# Reshaping a nanobody against a DUF433 protein

The target is a bacterial DUF433 domain-containing protein: MDFSKIITLEPGKRSGKPCIRGIRITVYDVLSYLASGMTTEEILEDFPDLKKEDVLACLSYVAQAGQQEIN

The binder starts as this nanobody: QVQLVESGGALVQPGGSLRLSCAASGFTIIIAIMRWYRQAPGKEREWVAGIVSAIDLTSYEDSVEGRFTISRDDARNTVYLQMNSLKPEDTAVYYCAALLLSPGGSIEDYWGQGTQVTVSS

The two are predicted to dock like this:
Amino acid sequence: MDFSKIITLEPGKRSGKPCIRGIRITVYDVLSYLASGMTTEEILEDFPDLKKEDVLACLSYVAQAGQQEIN
Amino acid sequence: QVQLVESGGALVQPGGSLRLSCAASGFTIIIAIMRWYRQAPGKEREWVAGIVSAIDLTSYEDSVEGRFTISRDDARNTVYLQMNSLKPEDTAVYYCAALLLSPGGSIEDYWGQGTQVTVSS
């Protein structure tokens, strides 16, 4: 699945950190929510601007970053 | 097949220390969000700590922060929970969990069998 349309680098937003669909929530924000034990349902309920595909994109980001670290 | 195997649970005195291990197979831990949970008798399971290995992100539940440390050993494909200054309220079955994106594109949440930690004088 190509998540490049979901994860964006937005000048002037969150210091250029990877954002989700141009909204101010970063990939790192979502990853911190997941790491802190929130379920996907809890995240979507608490952050209505997020969609399930956004959480999928964040997990894909982790997998790609991890693959780069292995290499 | 994905498998998570916890170990290191024991009976310890208050103030003691213990290190739990979670050995993973079927995936490499660096592509996942790894978490520790615990469940005391008669209580709901609660989150304890989490790590996103690929970006060095760690997070802790308030009552354990400063006492517990989550870490990883990528060569052994293992996540650890170092527990210091143990208290009777830390008594629980501790579970390792892995959250990852499957090759089929679905979010998968895998769990180990648990390891018992008992803190009692």

The site is largely helical and nonpolar. The binder's first recognition loop, CDR1, reaches from target Leu34 and Ala35 to Gly66 and Ile70. CDR2 covers target Tyr28, Leu31, Ser32, Val62 and Ala65, while CDR3 lies against Leu56, Leu59 and Ser60. The binder's framework Trp47 hydrogen-bonds to the backbone of target Ala35. Numbering is sequential along each chain, with no antibody scheme applied.

Every structure and effect described here rests on a computer model of the interface, not on measurement.

## Trial 1: Ser53Pro/Gly105Leu

Binder Ser53 has no lasting target contact, and Gly105 only grazes target Leu56. Does Ser53Pro/Gly105Leu outperform the starting design at binding?

Prediction: Yes, it does, and both substitutions carry forward.

Leu105 reaches target Met1 and Phe3, plausibly burying more nonpolar surface. Pro53 makes no lasting contact but may stiffen CDR2. Either could account for the gain.

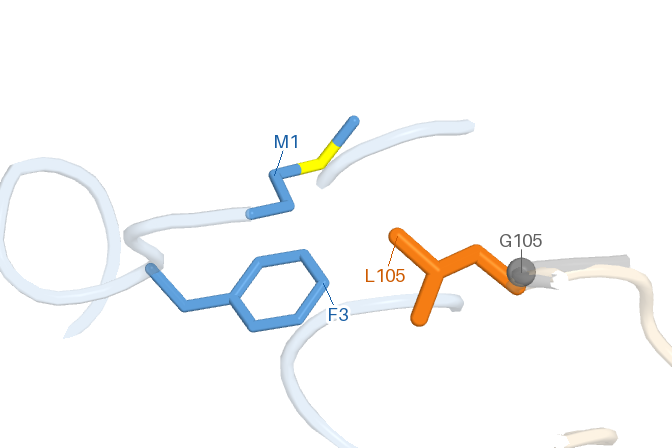
Gly105Leu beside target Met1 and Phe3, with the old residue gray, the new one orange and the target's residues blue. Each close-up shows one of several predicted models, with close polar atoms joined by dashes; the text goes by what most predictions agree on, which may be fewer bonds.

## Trial 2: Ala54Trp/Ile55Met

In CDR2, Ala54 rests on target Ala65, and Ile55 on target Tyr28 and Leu31. For binding, is Ala54Trp/Ile55Met one to keep or toss?

Prediction: Toss; binding worsens.

Trp54 adds target Tyr61 and Val62, hydrogen-bonding to the latter's backbone, while Met55 retains isoleucine's partners. Binder Val52 shifts from target Val62 to Leu31. The bulky ring may displace the loop, though the flexible methionine could also cost something.

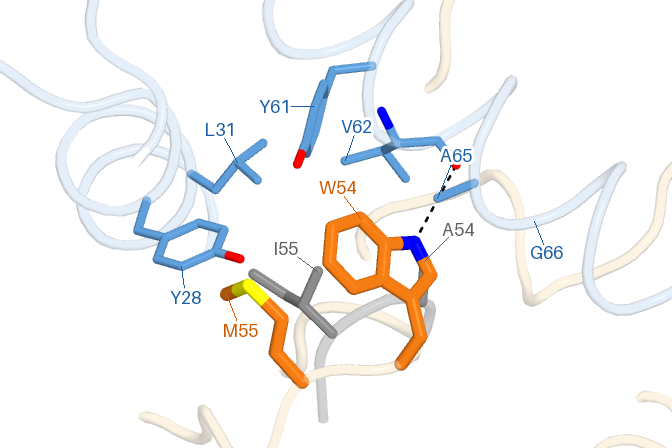
Ala54Trp/Ile55Met among target Tyr28, Leu31, Tyr61, Val62 and Ala65.

## Trial 3: Ser59Tyr

Binder Ser59, in CDR2, brushes target Ser36. With Ser59Tyr, would the binder hold on more firmly than the best design so far?

Prediction: No, about as firmly, so serine stays.

Tyr59 lies against target Ser32 and Ala35, but binder Leu57 loses its contact with Ser32. One contact seems simply to replace another.

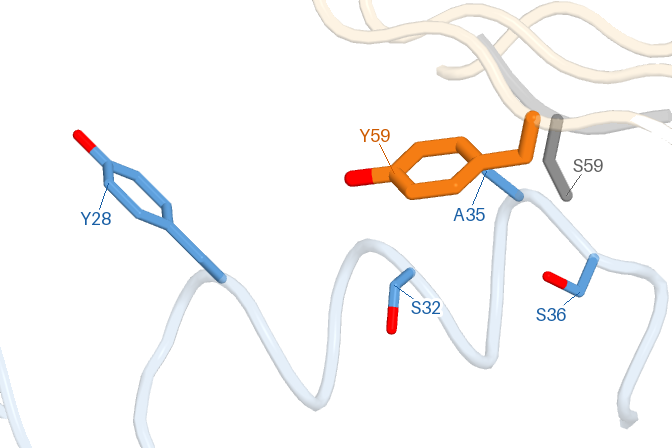
Ser59Tyr near target Ser32, Ala35 and Ser36.

## Trial 4: Ile30Leu

Binder Ile30, in CDR1, touches target Gly66 and Ile70. Should Ile30Leu bind worse than the best design so far?

Prediction: No, it should bind better, and Leu30 carries forward.

Leucine keeps target Gly66 and exchanges Ile70 for Glu69. Size and nonpolar character are unchanged, so shape is the likely explanation: branching farther from the backbone may fit this stretch of helix better.

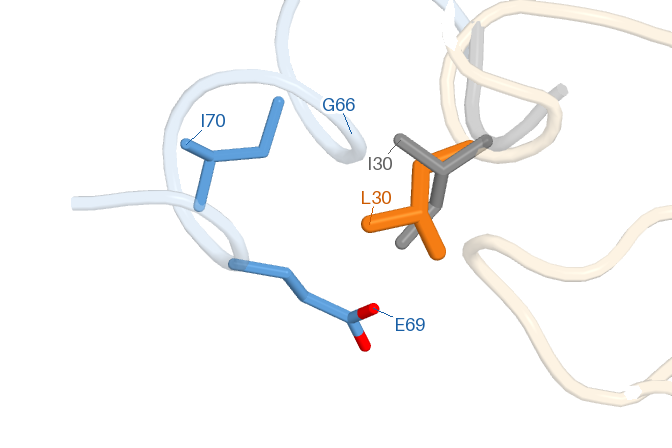
Ile30Leu against target Gly66, Glu69 and Ile70.

## Trial 5: Leu105Phe

Binder Leu105, in CDR3, meets target Met1 and Phe3. True or false: Leu105Phe and the best design so far bind about equally?

Prediction: True, about equally. Leucine remains.

The ring meets the same target residues. This nonpolar patch at the start of the chain appears to offer no extra reward for an aromatic partner.

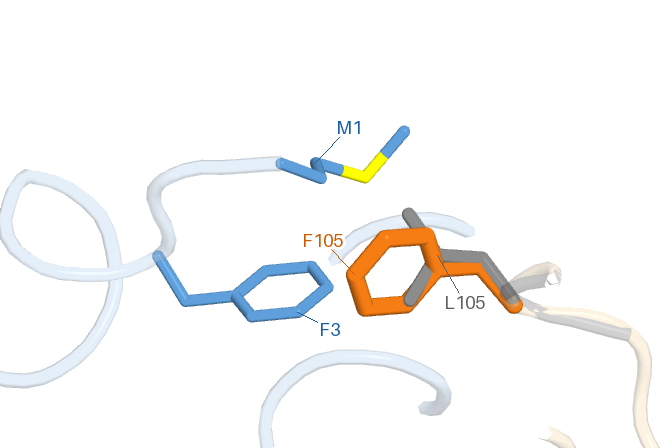
Leu105Phe beside target Met1 and Phe3.

## Trial 6: Gly50His

Binder Gly50, in CDR2, scarcely reaches target Ala35. Does Gly50His gain or lose affinity relative to the best design so far?

Prediction: It loses affinity, and glycine stays.

His50 contacts target Ser32 and Ala35, while binder Trp47 loses both its packing and its hydrogen bond to Ala35. Binder Tyr37 gains bonds to the backbone of target Ala35 and Gly37, apparently without compensating. Histidine probably crowds a close approach that glycine allows.

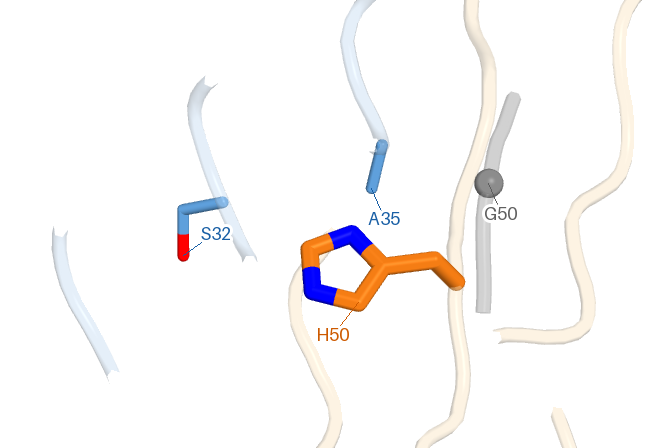
Gly50His facing target Ser32 and Ala35.

## Trial 7: Leu101Phe

Binder Leu101, in CDR3, sits against target Leu59 and Ser60. Does Leu101Phe outperform the best design so far at binding?

Prediction: No, it underperforms and is dropped.

Phe101 keeps those partners and adds target Phe3 and Leu56. The contacts do not explain the loss; touching more residues need not mean fitting better.

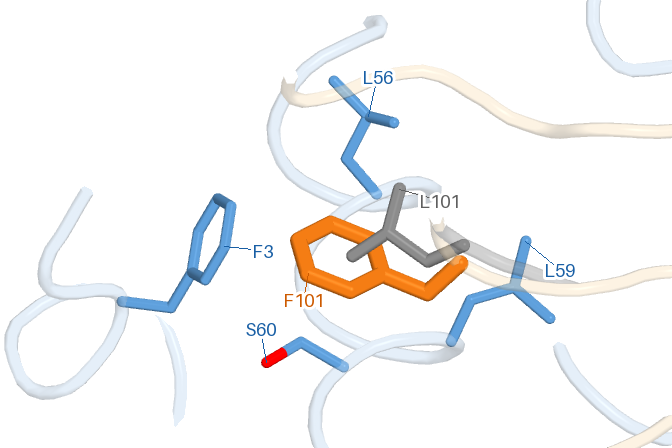
Leu101Phe among target Phe3, Leu56, Leu59 and Ser60.

## Trial 8: Arg35Asn/Leu105Ile

Binder Arg35, in CDR1, leans on target Ala35, and Leu105 on target Met1 and Phe3. Do we keep or toss Arg35Asn/Leu105Ile?

Prediction: Toss; binding weakens.

Asn35 still touches target Ala35 and bonds to the backbone of Leu34, but binder Trp47 loses its hydrogen bond. Ile105 retains only target Met1. Either loss might matter, and the substitutions are not tested separately.

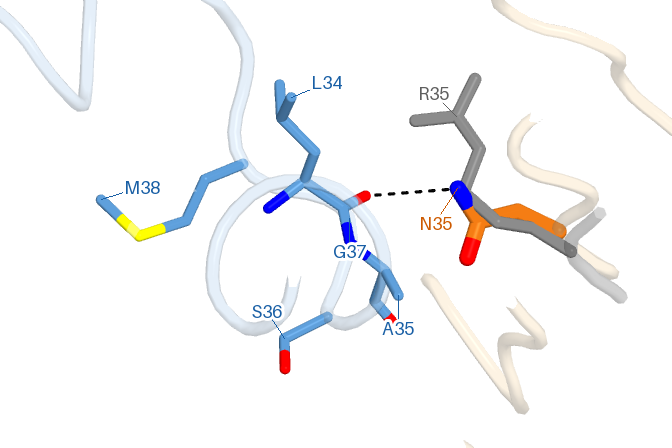
Arg35Asn alongside target Leu34 through Met38.

## Trial 9: Ala54Arg/Leu105Phe

Binder Ala54 contacts target Ala65, while Leu105 covers target Met1 and Phe3. Would Ala54Arg/Leu105Phe give a firmer hold than the best design so far?

Prediction: No, a less firm one. Neither is kept.

Both positions retain their partners, but binder Leu30 loses target Gly66. Since Leu105Phe alone is neutral, arginine is the likely cause, perhaps because a long, charged side chain suits this nonpolar spot poorly.

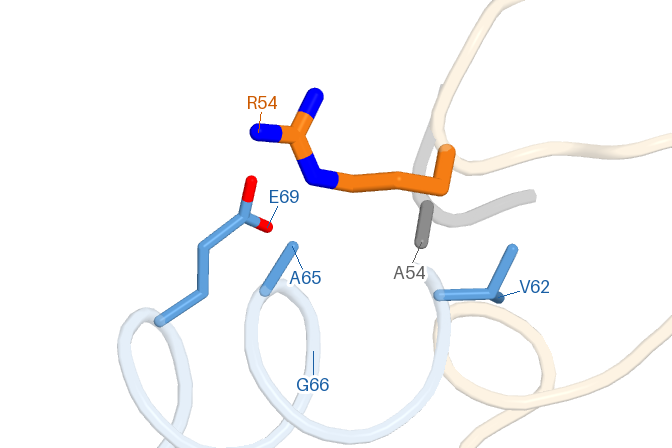
Ala54Arg near target Val62, Ala65, Gly66 and Glu69.

## Trial 10: Leu105Val

Binder Leu105 spans target Met1 and Phe3. Should the shorter side chain of Leu105Val make binding worse than in the best design so far?

Prediction: No, about the same. Leucine stays.

Val105 touches only target Phe3. Leucine, phenylalanine and valine all preserve that contact and fare alike, suggesting a position tolerant of different nonpolar sizes.

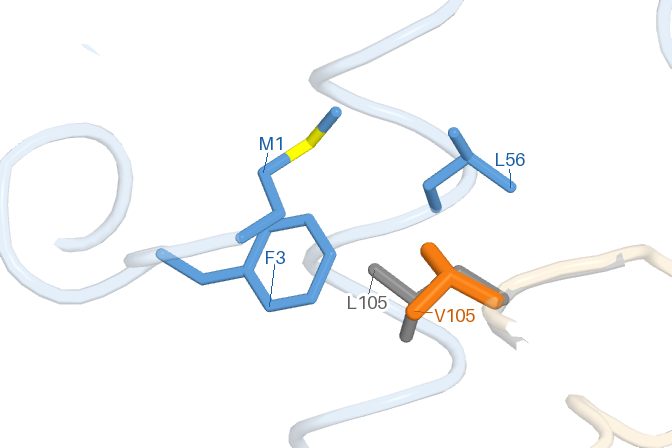
Leu105Val with target Met1, Phe3 and Leu56.

## Trial 11: Leu30Asp/Ala54Gly

Binder Leu30 lies on target Gly66 and Glu69, and Ala54 on neighboring target Ala65. True or false: Leu30Asp/Ala54Gly binds about as well as the best design so far?

Prediction: False; it binds far worse and is discarded.

Asp30 moves to target Ile70, which binder Thr28 no longer contacts, and Gly54 merely skims target Glu69. Aspartate puts a negative charge near that glutamate, while glycine removes packing and may loosen the loop. Both could contribute.

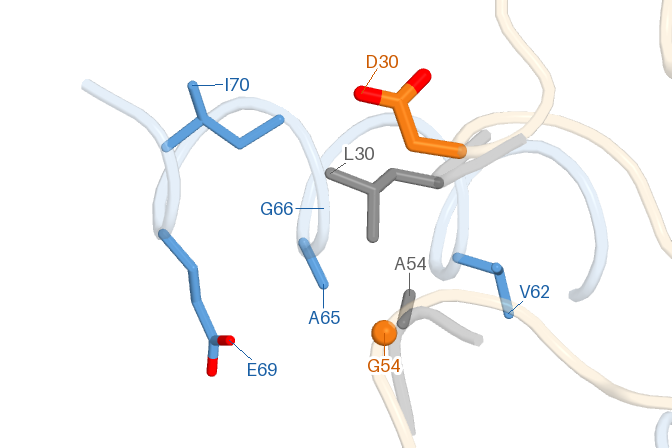
Leu30Asp/Ala54Gly along target Ala65, Gly66, Glu69 and Ile70.

## Trial 12: Gly50Val/Val52Trp

In CDR2, Gly50 grazes target Ala35 and Val52 rests on target Val62. Does Gly50Val/Val52Trp gain or lose affinity against the best design so far?

Prediction: It loses a great deal, and neither substitution is kept.

The model cannot place this binder reliably, so no new contacts can be read. Enlarging both residues plausibly leaves too little room for the target.

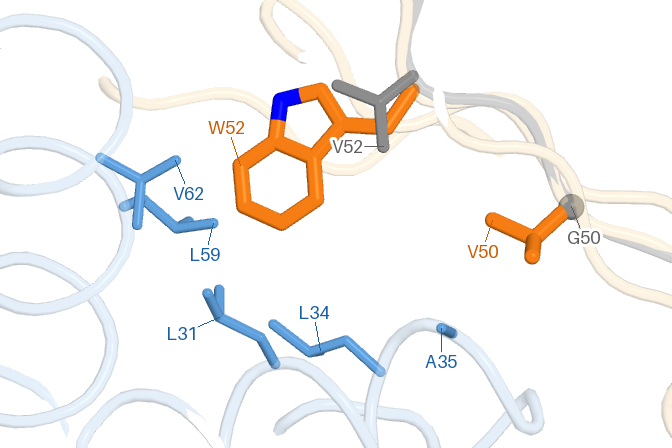
Gly50Val/Val52Trp near target Leu31, Ala35 and Val62, with the old binder overlaid on the new pose.

## Trial 13: Ile31Ser/Ile33Leu

In CDR1, Ile31 touches target Ala63, and Ile33 nestles among target Leu34, Ala35 and Leu59. Does Ile31Ser/Ile33Leu outperform the best design so far?

Prediction: No, it binds less well. Both isoleucines stay.

Ser31 makes only glancing contacts, Leu33 loses target Leu59, and binder Ala54 leaves target Ala65. Reduced nonpolar packing is a reasonable explanation, though neither substitution can be singled out.

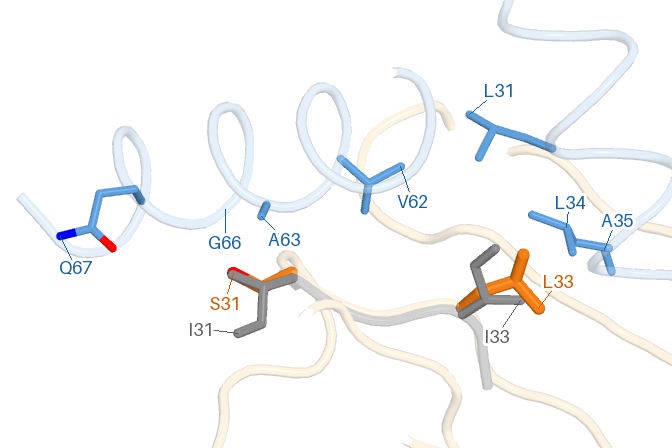
Ile31Ser/Ile33Leu facing target Leu34, Ala35, Val62, Ala63 and Gly66.

## Trial 14: Leu30Tyr/Leu99Ile

Binder Leu30 meets target Gly66 and Glu69, while Leu99, in CDR3, meets target Leu34. Judged on binding, is Leu30Tyr/Leu99Ile worth keeping?

Prediction: No, toss it; binding worsens.

Tyr30 just brushes target Val62, Ile99 has no lasting contact, and binder Ala54 loses target Ala65. Binder Arg35 shifts to bond with the backbone of target Leu34 and Met38. Those bonds apparently cannot repay the lost packing.

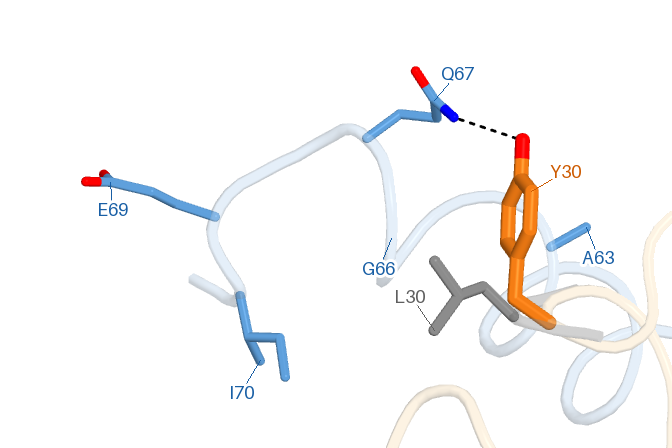
Leu30Tyr beside target Ala63, Gly66, Glu69 and Ile70.

## Trial 15: Thr28Ile

Binder Thr28, in CDR1, rests on target Ile70. Would Thr28Ile hold the target more firmly than the best design so far?

Prediction: No, about as firmly. Threonine remains.

Ile28 touches the same residue. Perhaps this edge of the site is too exposed for added nonpolar surface to pay.

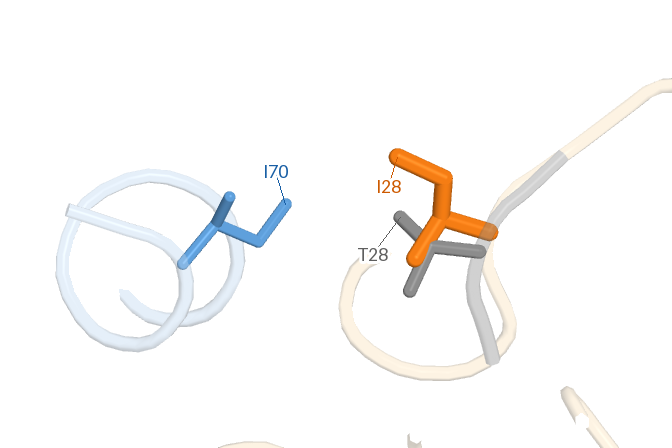
Thr28Ile next to target Ile70.

## Trial 16: Thr28Ser/Ala54Val

Binder Thr28 contacts target Ile70, and Ala54 contacts target Ala65. Should we expect Thr28Ser/Ala54Val to bind worse than the best design so far?

Prediction: No, it should bind better. Both substitutions carry forward.

Ser28 keeps target Ile70, while Val54 covers target Val62, Ala65 and Gly66. Binder Val52 regains target Leu31, and binder Leu99 regains target Leu59. Valine may fill the space without the bulk of tryptophan or the charge of arginine, but its contribution is not separated from serine's.

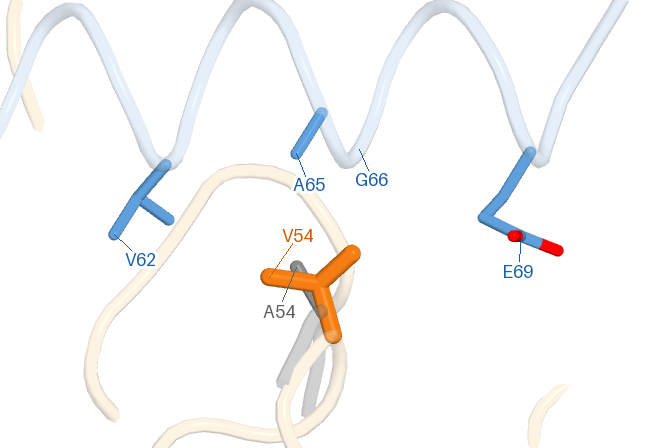
Ala54Val against target Val62, Ala65 and Gly66.

## Trial 17: Val52Asn

Binder Val52 now sits against target Leu31 and Val62. True or false: Val52Asn and the best design so far bind about equally?

Prediction: False; the variant binds far worse, so valine stays.

Asn52 keeps target Leu31 and hydrogen-bonds to Ser32 and the backbone of Tyr28, but loses Val62. Binder Val54 leaves target Ala65 and Gly66 for Tyr28, and binder Leu57 loses target Ser32. Satisfying the polar amide seems to pull CDR2 out of its nonpolar seat.

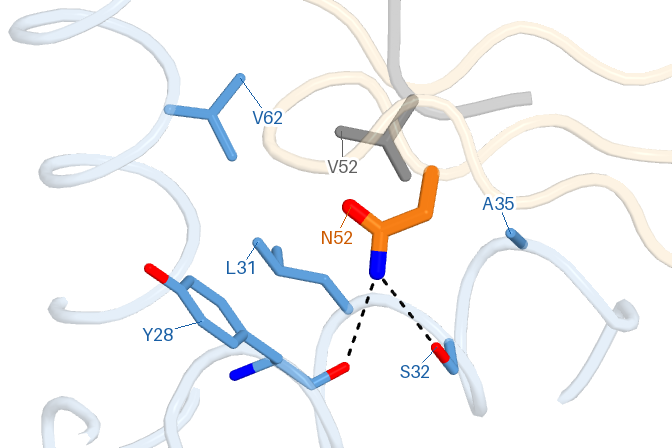
Val52Asn among target Tyr28, Leu31, Ser32 and Val62.

## The resulting design and what the target wants

The overall best design carries Thr28Ser/Ile30Leu/Ser53Pro/Ala54Val/Gly105Leu. It is predicted to bind far better than the start, with a confidently modelled interface.

Its sequence is: QVQLVESGGALVQPGGSLRLSCAASGFSILIAIMRWYRQAPGKEREWVAGIVPVIDLTSYEDSVEGRFTISRDDARNTVYLQMNSLKPEDTAVYYCAALLLSPGLSIEDYWGQGTQVTVSS

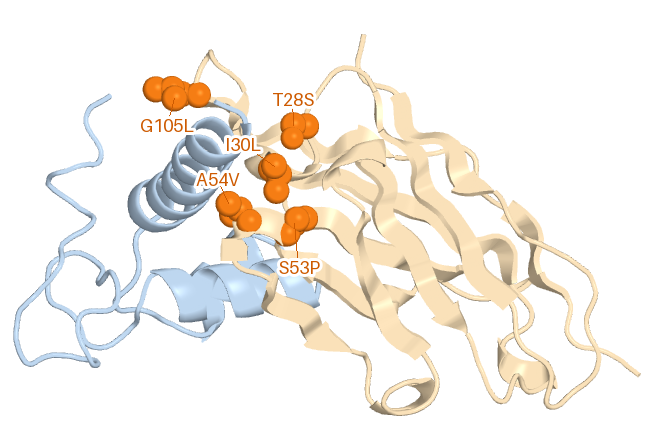
The whole final complex, with the target pale blue, the binder pale orange and the side chains that differ from the start as orange spheres.

The predictions favor medium-sized aliphatic side chains against this target's helices. Binder Leu30, Ile31 and Val54 cover the stretch from target Val62 to Gly66, and binder Val52 bridges target Leu31 and Val62. Binder Ile33, Leu99, Leu101 and Ile107 gather around target Leu59. Only Ile30Leu is shown to help on its own; the other gains come in pairs.

Near target Ala35, the favored designs keep binder Gly50 small and preserve the hydrogen bond from binder Trp47. The edges are more forgiving: binder position 105 accepts leucine, phenylalanine or valine, and position 28 appears to accept threonine, isoleucine or serine.

The predictions disfavor rings at binder positions 50 and 101, a polar amide at 52 and, probably, arginine at 54. Paired substitutions also caution against aspartate or tyrosine at 30, tryptophan at 52 or 54, and trimming 31 or 54. They favor a snug nonpolar fit over extra contacts or hydrogen bonds won at the expense of existing packing.